# Editing a minibinder against a winged helix-turn-helix protein

The target is a winged helix-turn-helix DNA-binding protein from Natrialbaceae, or possibly one domain of it.

Target sequence: MTPVPDQLYDLPPSGKLVLKVLSVDGAMTQSQLAAETRLSKRTVRYALDALRDAGVLHERVYFRDARKSLYSVSDPLLTDESAAADD

Starting binder sequence: SDEELEEIFNNFDSDFDGILELVRKLVELAQKKGLSESKIRLIVRLGLRLAFSDNPEIRERTKKFIRRIL

In silico complex, binder last:
Amino acid sequence: MTPVPDQLYDLPPSGKLVLKVLSVDGAMTQSQLAAETRLSKRTVRYALDALRDAGVLHERVYFRDARKSLYSVSDPLLTDESAAADD
Amino acid sequence: SDEELEEIFNNFDSDFDGILELVRKLVELAQKKGLSESKIRLIVRLGLRLAFSDNPEIRERTKKFIRRIL
């Protein structure tokens, strides 16, 4: 499995934008992504699905509200705990 | 090598396809150096941060981390 899958070249524009934001700003919830990108929550979800399908999305339960997820770019040195590398 | 890495840093296009090409070149260099899979995935994340960031301080700090790994 290549670390940079070819599916990334075929991301929709919203997927490219969300990947950029997560790469620069770190882990975010869907609501934070919508605010940062100015995309609707539905469009953010579509973008996240594209990133997940490409294998570059990490997702964990948001500790402040278990109904929400926290999304980040997949990082093999960060398994679940996260925030230590990211601050 | 340091020359090869610096060439990668200085010669990528900042559009999305260029950013992916930067990351692919960093991965190729890491593989040539025999780095572990987990370090190669770290290189991917650092490469994306480097190429997407507009902040010069973040870019230079990220380059320093990549140099230390490679």

All structures and binding effects here are computed rather than measured, so they may be mistaken.

## R45A

Problem: What happens when Arg45, in helix 3 of the starting binder, becomes alanine?

Solution: Predicted affinity is higher, and this candidate becomes the current lead. Arg45 forms salt bridges with target Asp75 and Asp86, whereas alanine only grazes target Val73 and Ser74. The binder shifts, bringing its Leu48 against target Leu19 while losing contacts from helix 2 to target Leu11 and the Val4 backbone. A small side chain may allow a fit worth more than the salt bridges.

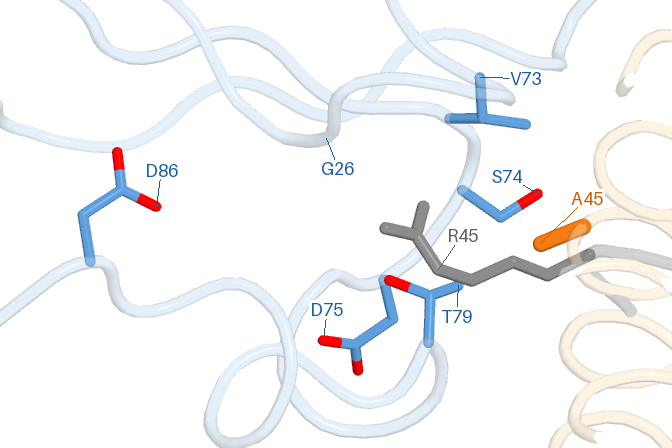
R45A near target Val73, Ser74, Asp75 and Asp86, with the old side chain gray, the new one orange and target residues blue. Dashes in these pictures mark polar contacts in a single prediction; some don't hold up in repeat predictions, and the text doesn't count them.

## V44Q

Problem: How does glutamine fare in place of binder Val44, in helix 3?

Solution: It is expected to reduce affinity sharply. Valine lightly touches target Pro3, and with glutamine no reliable binding pose emerges, leaving no contacts to explain the loss.

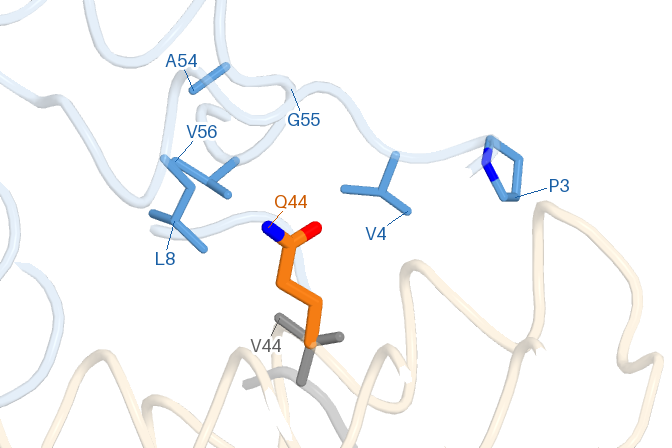
V44Q with target Pro3, Val4, Leu8 and Val56.

## S38K

Problem: What follows from changing Ser38, in the binder's helix 3, to lysine?

Solution: The edit is expected to enhance affinity and joins R45A in the current lead. Serine has no consistent partner, but lysine rests against target Leu78 in a shifted pose. Its long hydrocarbon stem probably reaches a nonpolar surface that serine cannot.

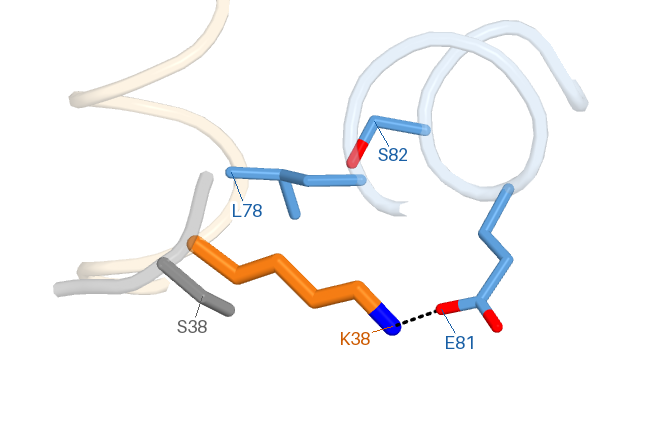
S38K with target Leu78, Glu81 and Ser82.

## R49N

Problem: How does asparagine compare with binder Arg49, in helix 3?

Solution: Predicted affinity is much lower, so arginine stays. Both residues hydrogen-bond to the backbone of target Ser23, but only arginine also packs against that residue. Binder Phe52 meanwhile trades target Leu19 for Ser23. The hydrogen bond alone seems insufficient without the surrounding packing.

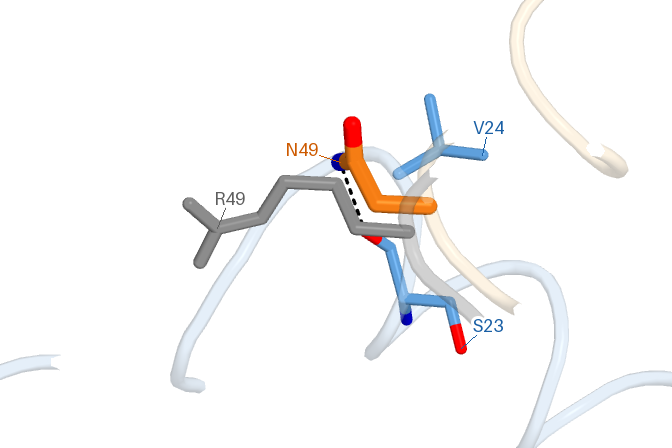
R49N beside target Ser23 and Val24.

## R68K

Problem: Does it matter whether binder position 68, in helix 4, holds arginine or lysine?

Solution: Predicted affinity is about the same, and Arg68 remains. Arginine brushes target Ala84, while lysine forms a salt bridge with target Asp87. A charge pair at the very end of the target chain may be too exposed or mobile to add much.

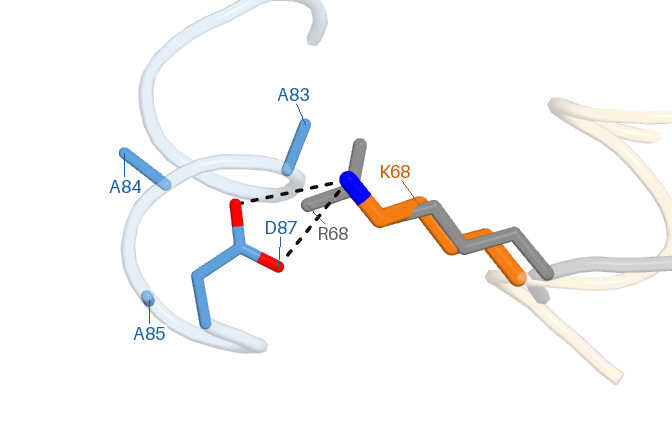
R68K with target Ala83, Ala84, Ala85 and Asp87.

## F16W/L20A

Problem: In the binder's helix 2, Phe16 becomes tryptophan and Leu20 becomes alanine. What is the net effect?

Solution: Little change in affinity is predicted, and neither edit is kept. Tryptophan retains phenylalanine's contacts with target Lys16 and Leu19, adds Leu8 and Leu11, and hydrogen-bonds to the Leu8 backbone. Alanine keeps leucine's contact with target Tyr9 but loses Leu8. As the pose shifts, binder Glu21 gains a hydrogen bond to target Tyr9 and binder Arg49 loses its bond to target Ser23. Gains and losses may cancel, though the edits cannot be judged separately.

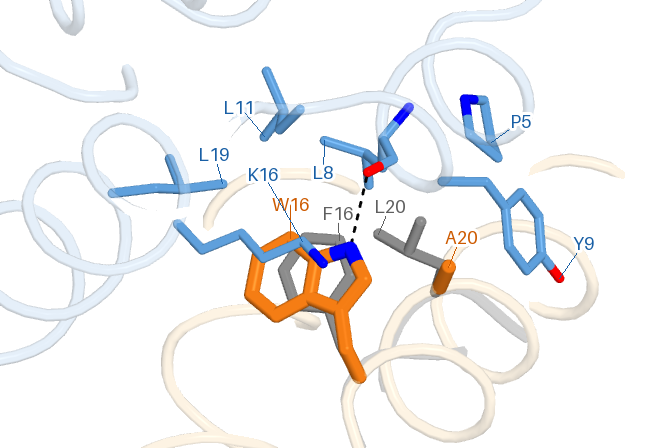
F16W/L20A with target Leu8, Tyr9, Leu11, Lys16 and Leu19.

## L20Y

Problem: What if binder Leu20, in helix 2, becomes tyrosine?

Solution: Predicted affinity is far lower, and the edit is dropped. Leucine nestles against target Leu8 and Tyr9, whereas the tyrosine candidate cannot be placed with confidence. The bulky ring and its polar hydroxyl may not fit, but there are no new contacts to confirm this.

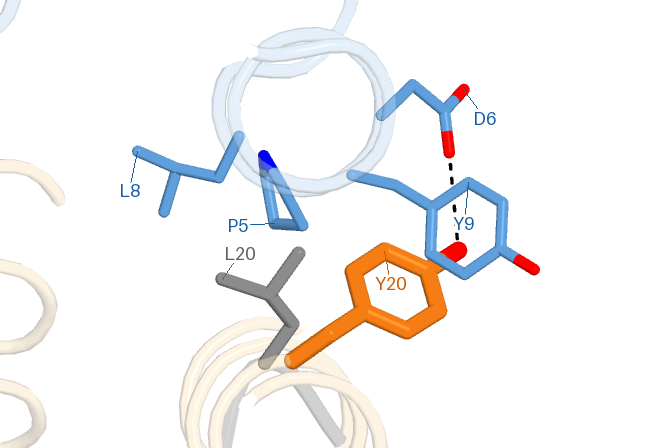
L20Y with target Pro5, Asp6, Leu8 and Tyr9.

## F16I

Problem: How does isoleucine fare in place of binder Phe16, in helix 2?

Solution: This edit is expected to reduce affinity greatly. Phenylalanine spans target Lys16 and Leu19, but isoleucine reaches only Lys16. The binder shifts and loses packing with target Tyr9 and Leu78 and the hydrogen bond to Ser23, although its Asp17 gains a salt bridge with target Lys16. Since the tryptophan candidate holds level, an aromatic ring's reach probably matters here.

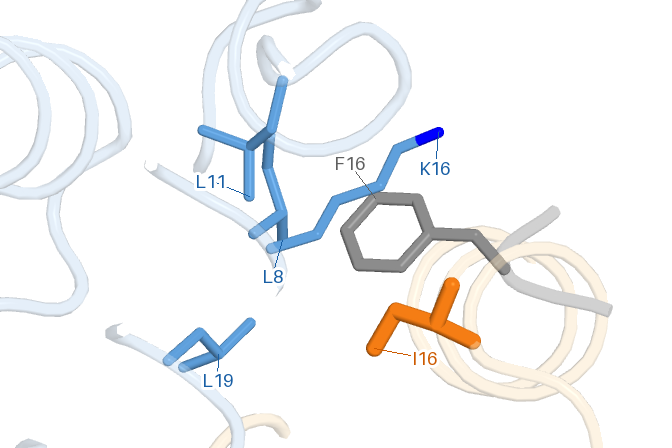
F16I with target Leu8, Leu11, Lys16 and Leu19.

## F52D

Problem: What is the effect of replacing binder Phe52, in helix 3, with aspartate?

Solution: Predicted affinity is much lower, so Phe52 stays. Its ring lies against target Leu19 and Lys20, while aspartate finds no lasting partner, even in that oppositely charged lysine. The repositioned binder gains contacts with target Lys16 and Lys20 through helix 2 but loses others with Leu8, Tyr9 and Leu78. This patch appears to favor nonpolar surface over a short, charged side chain.

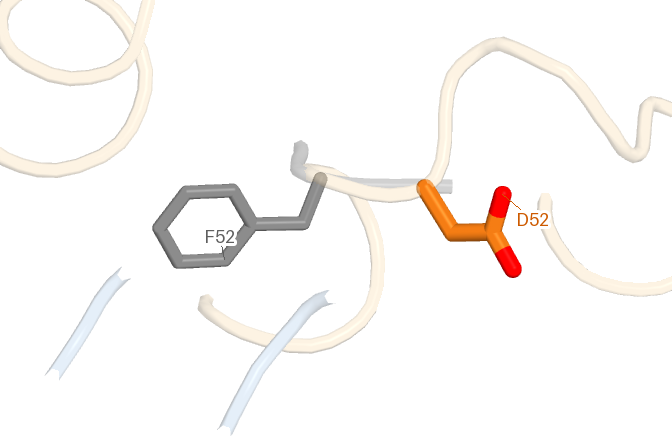
F52D, with the old binder laid onto the new pose and no target residue close enough to draw.

## V44Q with Lys38 present

Problem: How does glutamine at binder position 44 fare now that the current lead carries Lys38?

Solution: Predicted affinity is again far lower. Val44 has no regular target contact here, and the glutamine candidate has no dependable pose, so contacts do not account for the result.

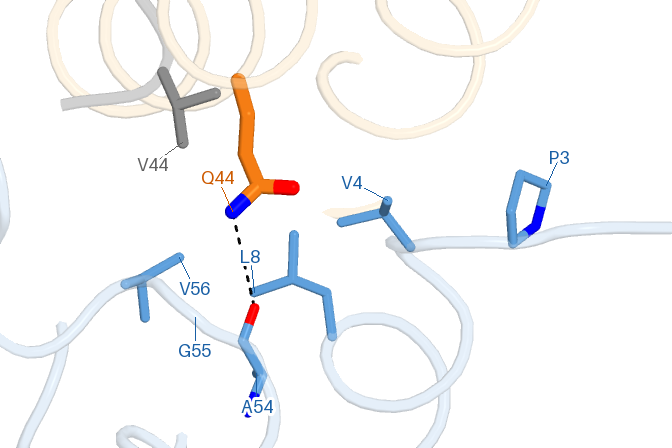
V44Q with target Pro3, Val4, Gly55 and Val56.

## D54E

Problem: What happens when Asp54, in a binder loop, is lengthened to glutamate?

Solution: Predicted affinity is essentially unchanged, and Asp54 remains. Aspartate makes no stable contact, and glutamate only just reaches target Lys20. The same charge at the fringe of the interface probably makes little difference.

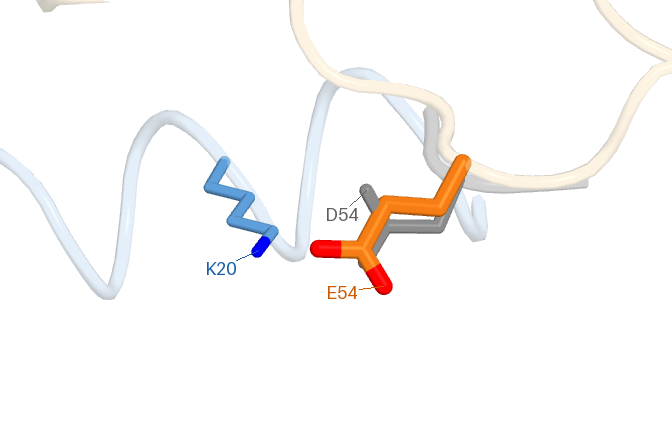
D54E near target Lys20.

## L48F

Problem: How does phenylalanine compare with binder Leu48, in helix 3?

Solution: It is expected to enhance affinity, and the current lead becomes S38K/R45A/L48F. Both side chains sit against target Leu19, and binder Arg49 loses its hydrogen bond to target Ser23, so the contacts show no obvious gain. The broader ring may simply fill the space better.

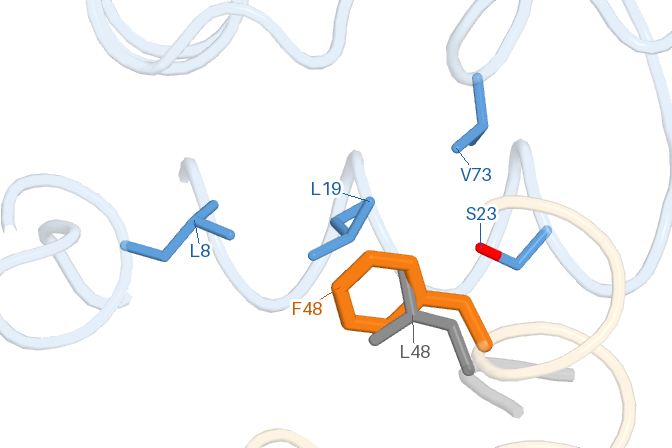
L48F with target Leu8, Leu19, Ser23 and Val73.

## F48W

Problem: What if the same binder position goes from phenylalanine to tryptophan?

Solution: Predicted affinity is lower, so Phe48 is retained. Tryptophan touches target Leu8 and Ser23 as well as Leu19, but the pose moves. Helix 2 gains contacts with target Val4, Asp6 and Tyr9, while binder Ile40, Ala45 and Arg49 lose their packing against target Pro3, Val73 and Ser23, respectively. Leucine may underfill this site, and tryptophan may be large enough to displace helix 3.

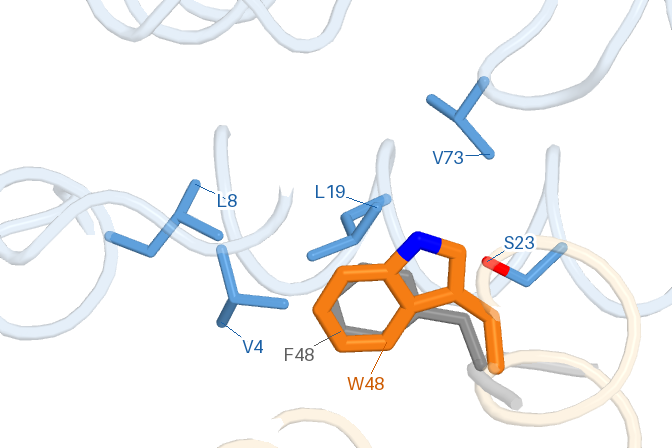
F48W with target Leu8, Leu19, Ser23 and Val73.

## V23I

Problem: What comes of changing binder Val23, in helix 2, to isoleucine?

Solution: Expected affinity stays level, and the edit is not kept. Isoleucine firms up valine's glancing contact with target Val4, but binder Ile40 comes away from target Pro3. These small changes plausibly offset each other.

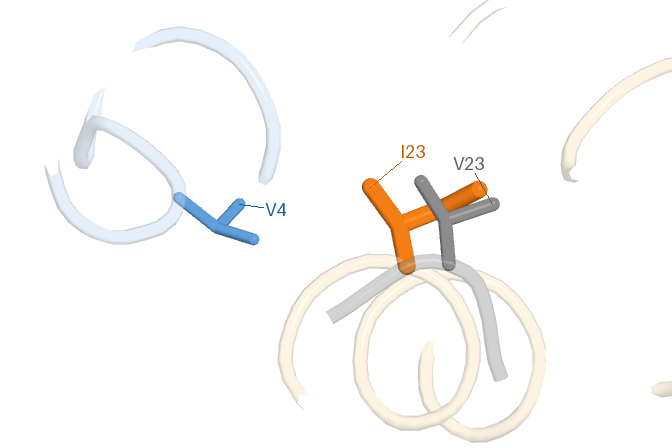
V23I beside target Val4.

## V44Q/F65K

Problem: Binder Val44 in helix 3 becomes glutamine, and Phe65 in helix 4 becomes lysine. How does the pair fare?

Solution: Predicted affinity is higher, and both edits enter the current lead. Where valine only skims target Pro3, glutamine's amide hydrogen-bonds to its backbone. Binder Arg24 and Glu28 also settle against Pro3, and Arg24 against target Val4, while binder Phe16 and Ile40 lose contact with target Leu11 and Pro3, respectively.

Neither residue at position 65 steadily touches the target. Because V44Q alone sharply lowers predicted affinity in two earlier leads, its effect seems to depend on its surroundings. Lys65, the recently added Phe48 or both may help accommodate it, and neither edit in the pair can take sole credit.

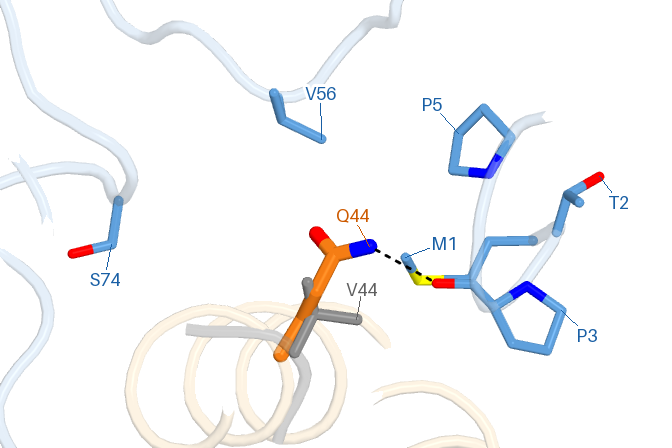
V44Q with target Met1, Thr2, Pro3 and Pro5.

## A45I

Problem: What happens when binder Ala45, in helix 3, becomes isoleucine?

Solution: The edit is expected to reduce affinity steeply, so alanine stays. Both residues contact target Ser74, but with isoleucine, binder Arg49 no longer packs against target Ser23. Alanine outranks both arginine and isoleucine here, which suggests limited room.

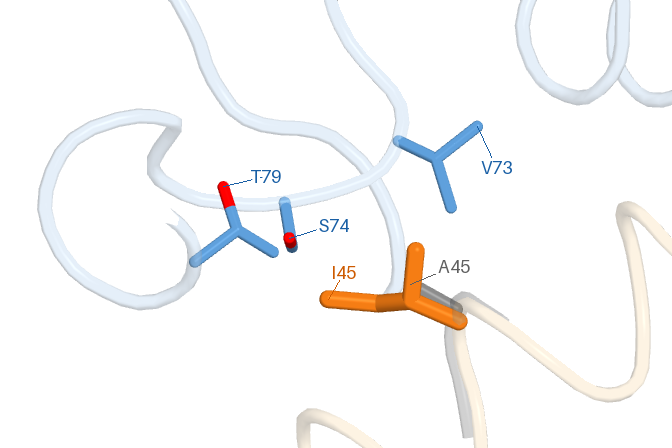
A45I with target Val73, Ser74 and Thr79.

## S38K/V44Q/R45A/L48F/F65K

The best candidate overall carries these five edits. Its interface is confidently modelled, and its predicted affinity is far higher than that of the starting binder.

Final binder sequence: SDEELEEIFNNFDSDFDGILELVRKLVELAQKKGLSEKKIRLIQALGFRLAFSDNPEIRERTKKKIRRIL

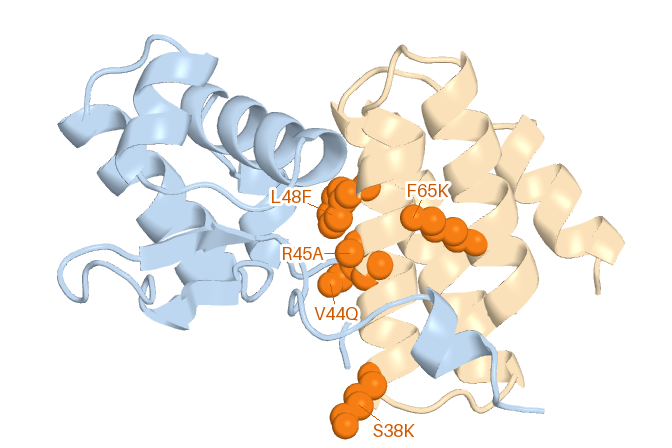
The whole final complex, with the target pale blue, the binder pale orange and side chains that differ from the start as orange spheres.

The predictions favor a largely nonpolar interface carried by binder helices 2 and 3. Phenylalanines at binder positions 16, 48 and 52 gather around target Leu19, while binder Leu20 covers target Val4, Leu8 and Tyr9. Binder Val23, Arg24, Val27 and Glu28 line target Pro3 and Val4.

Around this core, they favor long side chains at binder positions 38 and 49, with lysine reaching target Leu78 and arginine reaching target Ser23, and a small alanine at binder position 45. Binder Gln44, bonded to the target's Pro3 backbone, is favored only in the candidate that also has Phe48 and Lys65.

In the binder, the predictions argue against bulk at 45, tyrosine at 20, tryptophan at 48, asparagine at 49 and loss of the aromatic ring at 16 or 52. Throughout, they favor a close fit over extra salt bridges.